Side-chain substitutions in an antibody against ferredoxin-3

The target is ferredoxin-3 from Cyanophyceae, possibly one domain of it: MATLTGLTFGGQVWTPQFVEAVNQDKCIGCGRCFKACGRNVLILQALNENGEFVEDEEGEEIERKVMSIIHPEYCIGCQACARACPKNCYTHSPLEHN

The starting antibody Fv, numbered sequentially along each chain, was: VH: QVQLVQSGAEVKKPGSSVKVSCKASGGFIEELLISWVRQAPGQGLEWMGWIAPFYGETNYAQKFQGRVIITADESSNTAYMELNSLKSEDTAVYYCAKGFLDPFSDSPSSTRSPLKIWGQGTMVTVSS VL: DIVLTQTPLSLPVSLGDQASISCRSSQSVVDSDGNNQLHWYLQKPGQSPKLLIYKASNRRSGVPDRFSGSGSGTDFTLKISRVEAEDLGVYFCSQTDEDNRVTFGAGTKLELK

Predicted starting complex, target first:
């Protein structure tokens, strides 16, 4: 059982920590993680008063916005999203490969 | 569901100040546009101003400019309204009320919102 | 500053009547997205105001369908098709401008004859 690892330019081993989940109950929708990531891993979504996602923001009253993971396959494991998040919403894990 | 709970009734003398608190629960005040609205006995509603805690910005109604100070403390999830130089005409019920505040936008004015949830009100009586 | 003028200021009714309340704005309340930023609140005796209708015609979740809002630009109407005892109180129209500043109409008291 091997954990996926990489090397820095100087040859130091590092272990990517890939995004696993966003705690949307703590998320305030500020988008700092989205701006820090830049890899199209995350998307900002709107919620109505009933907690349902809204596709047409102009047609419904927005209660809150939250970040969602849309393309986890683009994640490089840098954890910039966690460092940027003011509410500590993110969990990460290394990748095990066989 | 966000709820707003205000501090208790106060009796004040003319010339003094009052500071009313508004604690949010079920949500973070960074997501809320908090307005203060007052109602004198038997009268209508009068908007006093708002605070956008995420942006650290306030906006006051002209009538209250210079007498009202609206603040927020994110660590206690509480907004405050302080009204200075009280007169008998300031006897009223003071409400906090919240609308949507979009922390992703560049400005607290990017999204307009009605006042969706109101606190229970705080009676402030100014008498000598 | 936008001024909202409500008529009538007092509306005596019998239960089961239709009620109609007018709100006229001194300026258009239409935003750049085409939404009418005109809202209706009900304040029952001894209670905080509660949002009924937002953006002129949208009922808030849990508001009975006997309430309807209509109008655009400067002229708005709230109708109650069959007044019930729980509908008694003071109705306020309100507008939200581009800086999220709020003004209210003077209120319309819906009361029994």
């Amino acid at each position: 059982m091997a954990t996926l690892t990489g090397l820095t330019f100087g040859g130091q081993v590092w272990t990517p920590q890939f995004v696993e989940a966003v705690n949307q109950d703590k998320c305030i929708g500020c988008g700092r993680c989205f701006k820090a990531c830049g890899r199209n891993v995350l998307i900002l979504q709107a919620l109505n008063e009933n907690g349902e996602f809204v596709e047409d923001e102009e047609g419904e009253e927005i209660e809150r916005k939250v970040m969602s993971i849309i393309h986890p396959e683009y994640c490089i494991g840098c954890q910039a999203c966690a460092r940027a998040c003011p509410k500590n919403c993110y969990t990460h894990s290394p990748l095990e490969h066989n | 569901q966000v709820q707003l709970v205000q501090s208790g009734a106060e009796v004040k003398k003319p010339g003094s100040s009052v500071k009313v608190s508004c604690k949010a629960s079920g949500g973070f005040i960074e997501e809320l546009l908090i307005s203060w609205v007052r109602q004198a006995p038997g009268q209508g509603l009068e908007w006093m101003g708002w605070i956008a805690p995420f942006y650290g910005e306030t906006n006051y109604a002209q009538k209250f400019q210079g007498r009202v100070i609206i603040t927020a403390d994110e660590s206690s999830n509480t907004a405050y309204m302080e009204l200075n130089s009280l007169k008998s005409e300031d006897t009223a019920v003071y409400y906090c009320a919240k609308g949507f505040l979009d922390p992703f936008s560049d400005s607290p004015s990017s999204t307009r919102s009605p006042l969706k949830i109101w606190g229970q009100g705080t009676m402030v009586t100014v008498s000598s | 500053d936008i001024v909202l003028t409500q008529t009538p200021l007092s509306l005596p009714v019998s239960l089961g009547d239709q009620a109609s309340i007018s709100c006229r704005s001194s300026q258009s309340v239409v935003d750049s997205d085409g939404n009418n930023q005109l809202h209706w609140y009900l304040q029952k005796p001894g209670q905080s105001p509660k949002l009924l209708i937002y953006k002129a015609s949208n009922r808030r979740s849990g508001v009975p369908d006997r309430f309807s809002g209509s109008g655009s630009g400067t002229d708005f109407t709230l109708k109650i098709s069959r007044v019930e005892a729980e509908d008694l109180g003071v109705y306020f129209c309100s507008q939200t401008d581009e800086d999220n500043r709020v003004t209210f109409g003077a209120g319309t008291k819906l009361e029994l004859k």

All structures and binding effects described here were computed, not measured.

The first variant put phenylalanine in place of heavy-chain Glu31 and histidine in place of heavy-chain Pro114. Glu31 had touched the target's Ile28 and formed a salt bridge with its Arg64, while Pro114 lay against target Glu61. Predicted binding was reduced, and the starting design remained the baseline. His114 hydrogen-bonded to Glu61 and Phe31 still met Ile28, but the Arg64 bridge disappeared, as did one between heavy-chain Glu30 and target Lys87. Losing these charge pairs may have outweighed the gains.

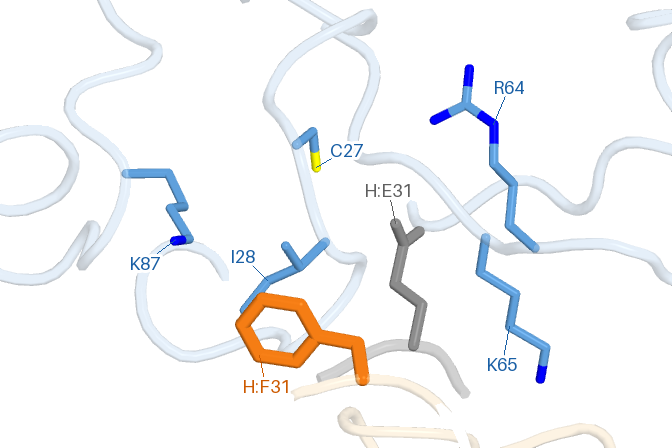
Phenylalanine in place of heavy-chain Glu31 near target Ile28, Arg64 and Lys87, with the old side chain gray, the new one orange and the target blue. The close-ups each come from a single predicted structure, whose polar contacts are dashed; the discussion ignores those that don't recur across predictions.

Next came arginine in place of heavy-chain Glu30, the CDR-H1 residue that touched target Ile28 and paired with Lys87. Computed binding went down sharply, and the complex could not be modelled reliably. Reversing the charge probably turned attraction to Lys87 into repulsion.

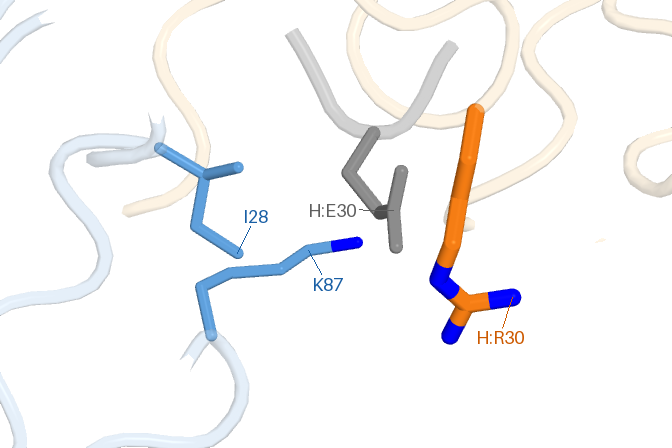
Arginine in place of heavy-chain Glu30, with target Ile28 and Lys87.

Heavy-chain Pro103, which rested on target Cys30 from CDR-H3, was then exchanged for arginine. Predicted affinity decreased. Arg103 kept that contact and hydrogen-bonded to the backbone of target Ile28, but its heavy-chain neighbors Asp102 and Phe104 lost packing against target Lys65 and Cys30, respectively. A long, charged side chain may sit poorly on this largely nonpolar spot.

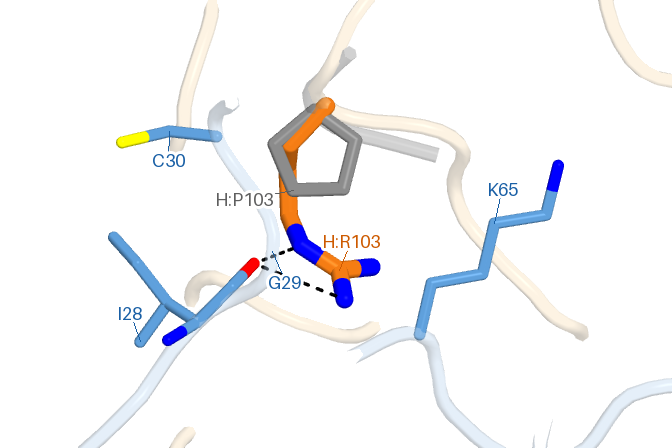
Arginine in place of heavy-chain Pro103, with target Ile28, Gly29, Cys30 and Lys65.

Another variant had leucine in place of both heavy-chain Phe28 and Phe104. The first ring had contacted the target's Lys26, Ile28 and Lys87, and the second its Cys30, Gly31, Phe34, Lys35 and Leu44. The pair was computed to be strongly unfavorable, leaving no trustworthy binding geometry. Shrinking two broad contacts at once may have removed too much packing.

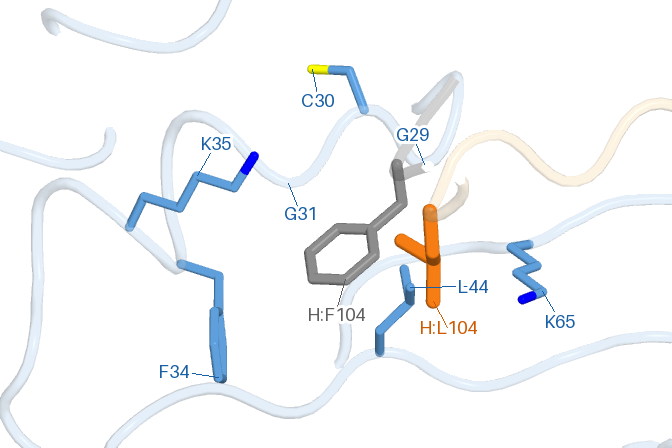
Leucine in place of heavy-chain Phe104, overlaid on the baseline pose near target Cys30, Phe34, Lys35 and Leu44.

The same two heavy-chain rings were replaced again, with serine in place of Phe28 and leucine in place of Phe104. Predicted binding was again greatly reduced, and the antibody's placement was uncertain. Because both variants altered both positions, neither showed which ring mattered more.

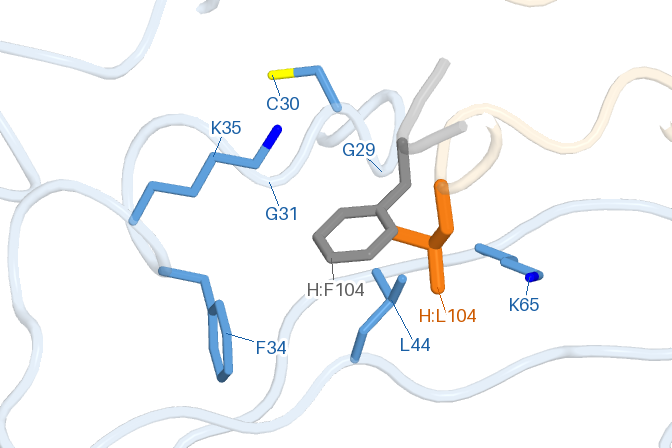
Leucine in place of heavy-chain Phe104, superimposed on the baseline pose beside target Gly31, Phe34, Lys35 and Leu44.

Tyrosine in place of heavy-chain Phe104 was then combined with valine in place of heavy-chain Phe100, which had lain along the target from Ile62 to Lys65. Predicted binding was essentially unchanged, so the baseline stayed. Val100 reached only Glu63, while Tyr104 kept most of the old contacts and added a backbone hydrogen bond with target Gly29. Either the Phe100 ring was dispensable or gains elsewhere offset its loss.

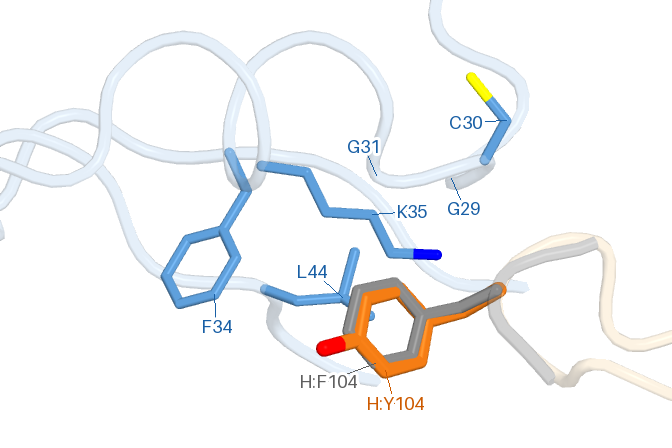
Tyrosine in place of heavy-chain Phe104, with target Gly29, Cys30, Phe34, Lys35 and Leu44.

The following variant placed tyrosine at heavy-chain Phe54 and at light-chain Asn58. Phe54, in CDR-H2, had touched target Ile28, Cys30 and Arg32, whereas Asn58, in CDR-L2, had no lasting contact. Predicted affinity increased, and this became the baseline. Tyr54 retained the packing on Ile28 and Cys30 and hydrogen-bonded to Arg32, and Tyr58 reached target Gly59. A ring with a polar tip plausibly suits a nonpolar patch bordered by arginine, although either substitution could have supplied the gain.

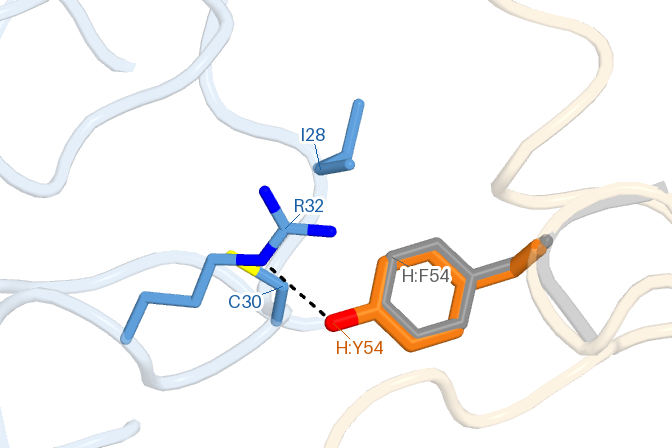
Tyrosine in place of heavy-chain Phe54, with target Ile28, Cys30 and Arg32.

On this baseline, alanine in place of heavy-chain Phe100 was paired with histidine in place of heavy-chain Ser113. Phe100 still covered target Ile62 through Lys65, and Ser113 only grazed target Glu61. Computed binding fell steeply, with no dependable model of the complex. Alanine may have left too little side chain at position 100, or histidine may have disturbed CDR-H3.

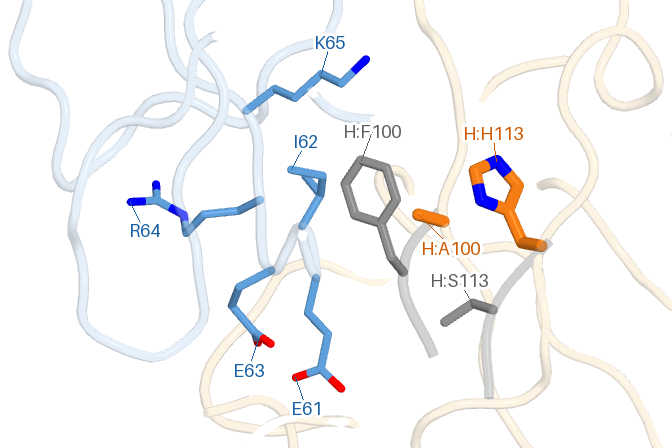
Alanine in place of heavy-chain Phe100 and histidine in place of heavy-chain Ser113, along target Glu61 to Lys65.

Asparagine then replaced both heavy-chain Phe104, which touched target Cys30, Gly31, Phe34 and Leu44, and light-chain Tyr58, which touched target Gly59. Predicted affinity held about level, and the baseline was kept. Asn104 met only Cys30 and Leu44, and Asn58 lost hold of the target. Neither ring therefore seemed essential, which hinted that heavy-chain Tyr54 drove the earlier gain and that losing Phe104 was not the whole explanation for the leucine variants.

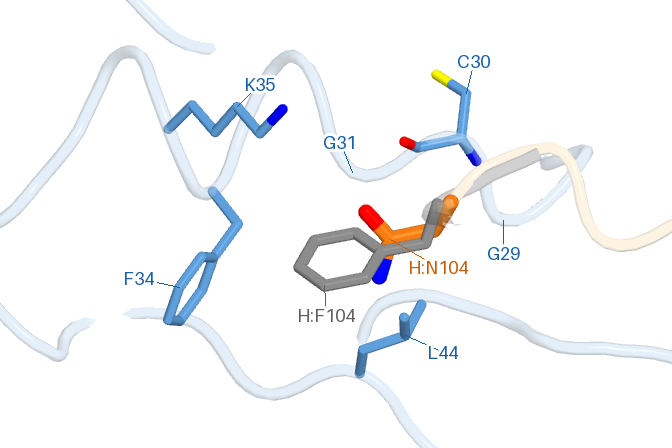
Asparagine in place of heavy-chain Phe104, with target Cys30, Gly31, Phe34 and Leu44.

Glycine in place of heavy-chain Ser113, with its glancing contact to target Glu61, was tested alone. It was computed to be highly unfavorable, and no credible pose emerged. So slight a contact does not explain this. Since histidine here also accompanied a large drop, serine may help hold CDR-H3 in shape.

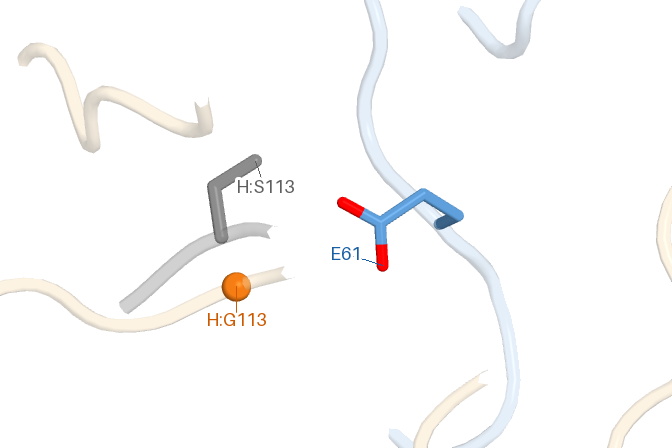
Glycine in place of heavy-chain Ser113, overlaid on the baseline pose near target Glu61.

The next substitution was leucine in place of heavy-chain Pro103, the residue resting on target Cys30. Predicted binding was improved, and leucine was carried forward. It covered both Ile28 and Cys30, and heavy-chain Phe104 gained a backbone hydrogen bond with target Gly29, although heavy-chain Phe28 lost its contacts. Taken with the arginine result, this suggested that the site rewards added bulk when it is nonpolar.

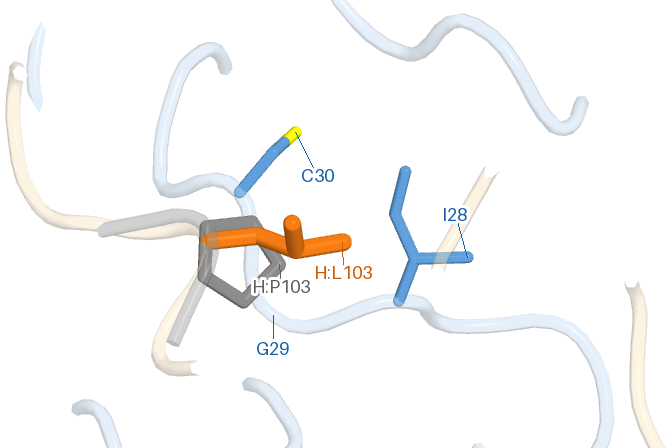
Leucine in place of heavy-chain Pro103, with target Ile28, Gly29 and Cys30.

Glutamate was then tried in place of heavy-chain Tyr54, which touched target Ile28 and hydrogen-bonded to Arg32. Computed binding barely moved, and tyrosine stayed. Glu54 gave up the packing but formed a salt bridge with Arg32, while heavy-chain Phe28 regained its contacts. A polar partner for Arg32 may matter more here than the ring itself.

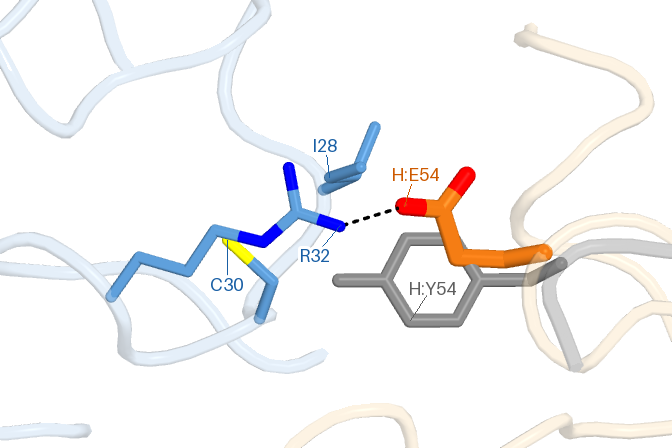
Glutamate in place of heavy-chain Tyr54, with target Ile28, Cys30 and Arg32.

A further variant combined serine in place of heavy-chain Lys116 with arginine in place of light-chain Tyr54, a framework residue. Lys116 had hydrogen-bonded to the backbone of target Ile62, and Tyr54 had leaned on target Glu61 and bonded to its backbone. Computed binding went up, making this the baseline. Ser116 only brushed Glu61, but Arg54 hydrogen-bonded to the target backbone at Glu58, Gly59 and Glu60 and lay against Glu60 and Glu61. Heavy-chain Phe28 also recovered its contacts. Arginine's positive charge and several hydrogen-bond donors probably suit this acidic loop, though its effect was not isolated.

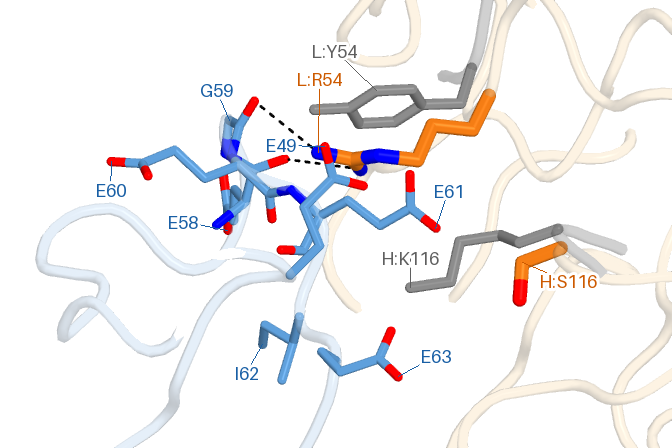
Arginine in place of light-chain Tyr54 and serine in place of heavy-chain Lys116, beside target Glu58 to Glu63.

Glutamate in place of heavy-chain Ser110 came next, with asparagine in place of heavy-chain Pro114. Neither old residue consistently touched the target in this baseline. Predicted binding was about the same, and neither substitution was kept. Glu110 made no lasting contact and Asn114 only skimmed target Glu61, so both probably lay too far out to matter much.

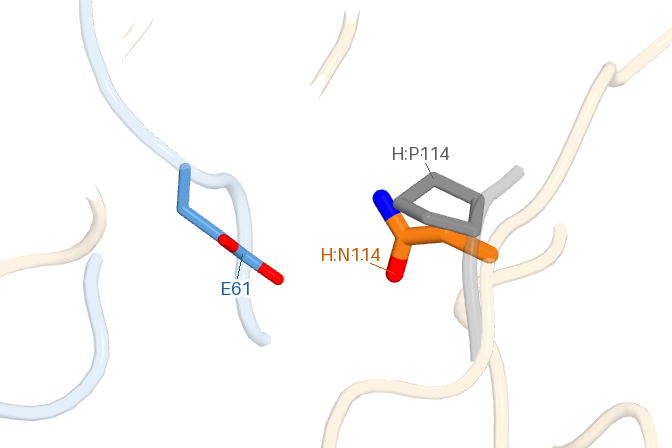
Asparagine in place of heavy-chain Pro114, with target Glu61.

Alanine in place of heavy-chain Glu30, the partner of target Lys87, was then tested with tyrosine in place of light-chain Arg54, which gripped the acidic loop. Predicted affinity decreased. Ala30 made no stable contact and heavy-chain Phe28 came away from the target, although heavy-chain Glu31 took over the Lys87 bridge. Tyr54 kept the packing but bonded to the backbone of only target Glu61 instead of three residues. Either substitution could account for the decline.

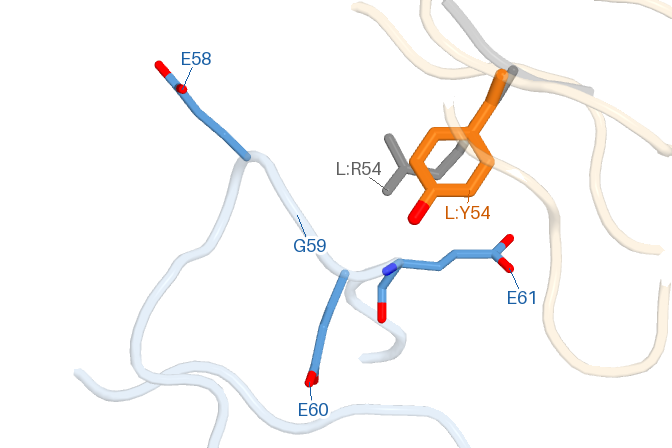
Tyrosine in place of light-chain Arg54, with target Glu58, Gly59, Glu60 and Glu61.

The best design overall carried heavy-chain Tyr54, Leu103 and Ser116 and light-chain Arg54 and Tyr58. Its predicted binding was greatly improved over the start, with moderate confidence in the modelled interface.

Its sequence was: VH: QVQLVQSGAEVKKPGSSVKVSCKASGGFIEELLISWVRQAPGQGLEWMGWIAPYYGETNYAQKFQGRVIITADESSNTAYMELNSLKSEDTAVYYCAKGFLDLFSDSPSSTRSPLSIWGQGTMVTVSS VL: DIVLTQTPLSLPVSLGDQASISCRSSQSVVDSDGNNQLHWYLQKPGQSPKLLIRKASYRRSGVPDRFSGSGSGTDFTLKISRVEAEDLGVYFCSQTDEDNRVTFGAGTKLELK

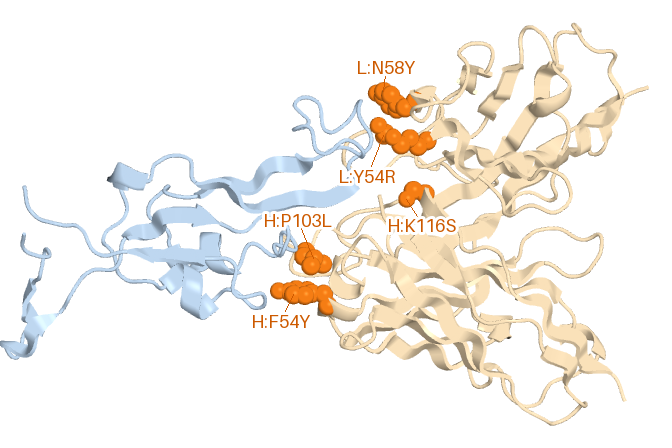
The final complex, with the target pale blue, the antibody pale orange and side chains that differ from the start as orange spheres.

Against this target, the predictions favored nonpolar cover for Ile28 and Cys30, ringed by complementary charges. On the heavy chain, that meant leucine at 103, tyrosine or glutamate at 54 to engage target Arg32, and acidic residues at 30 and 31 facing target Lys87 and Arg64. Heavy-chain Lys98 and Asp102 also paired with target Glu63 and Lys65, though neither was varied. The acidic loop from Glu58 to Glu61 appeared to prefer a positive hydrogen-bond donor, supplied by light-chain Arg54 alongside light-chain Arg60. Heavy-chain Phe28, Phe100 and Phe104 provided broad packing, although the latter two tolerated some replacements. The predictions argued against arginine at heavy-chain 30 or 103, shrinking Phe28 and Phe104 together, and replacing Ser113, however little it touched the target.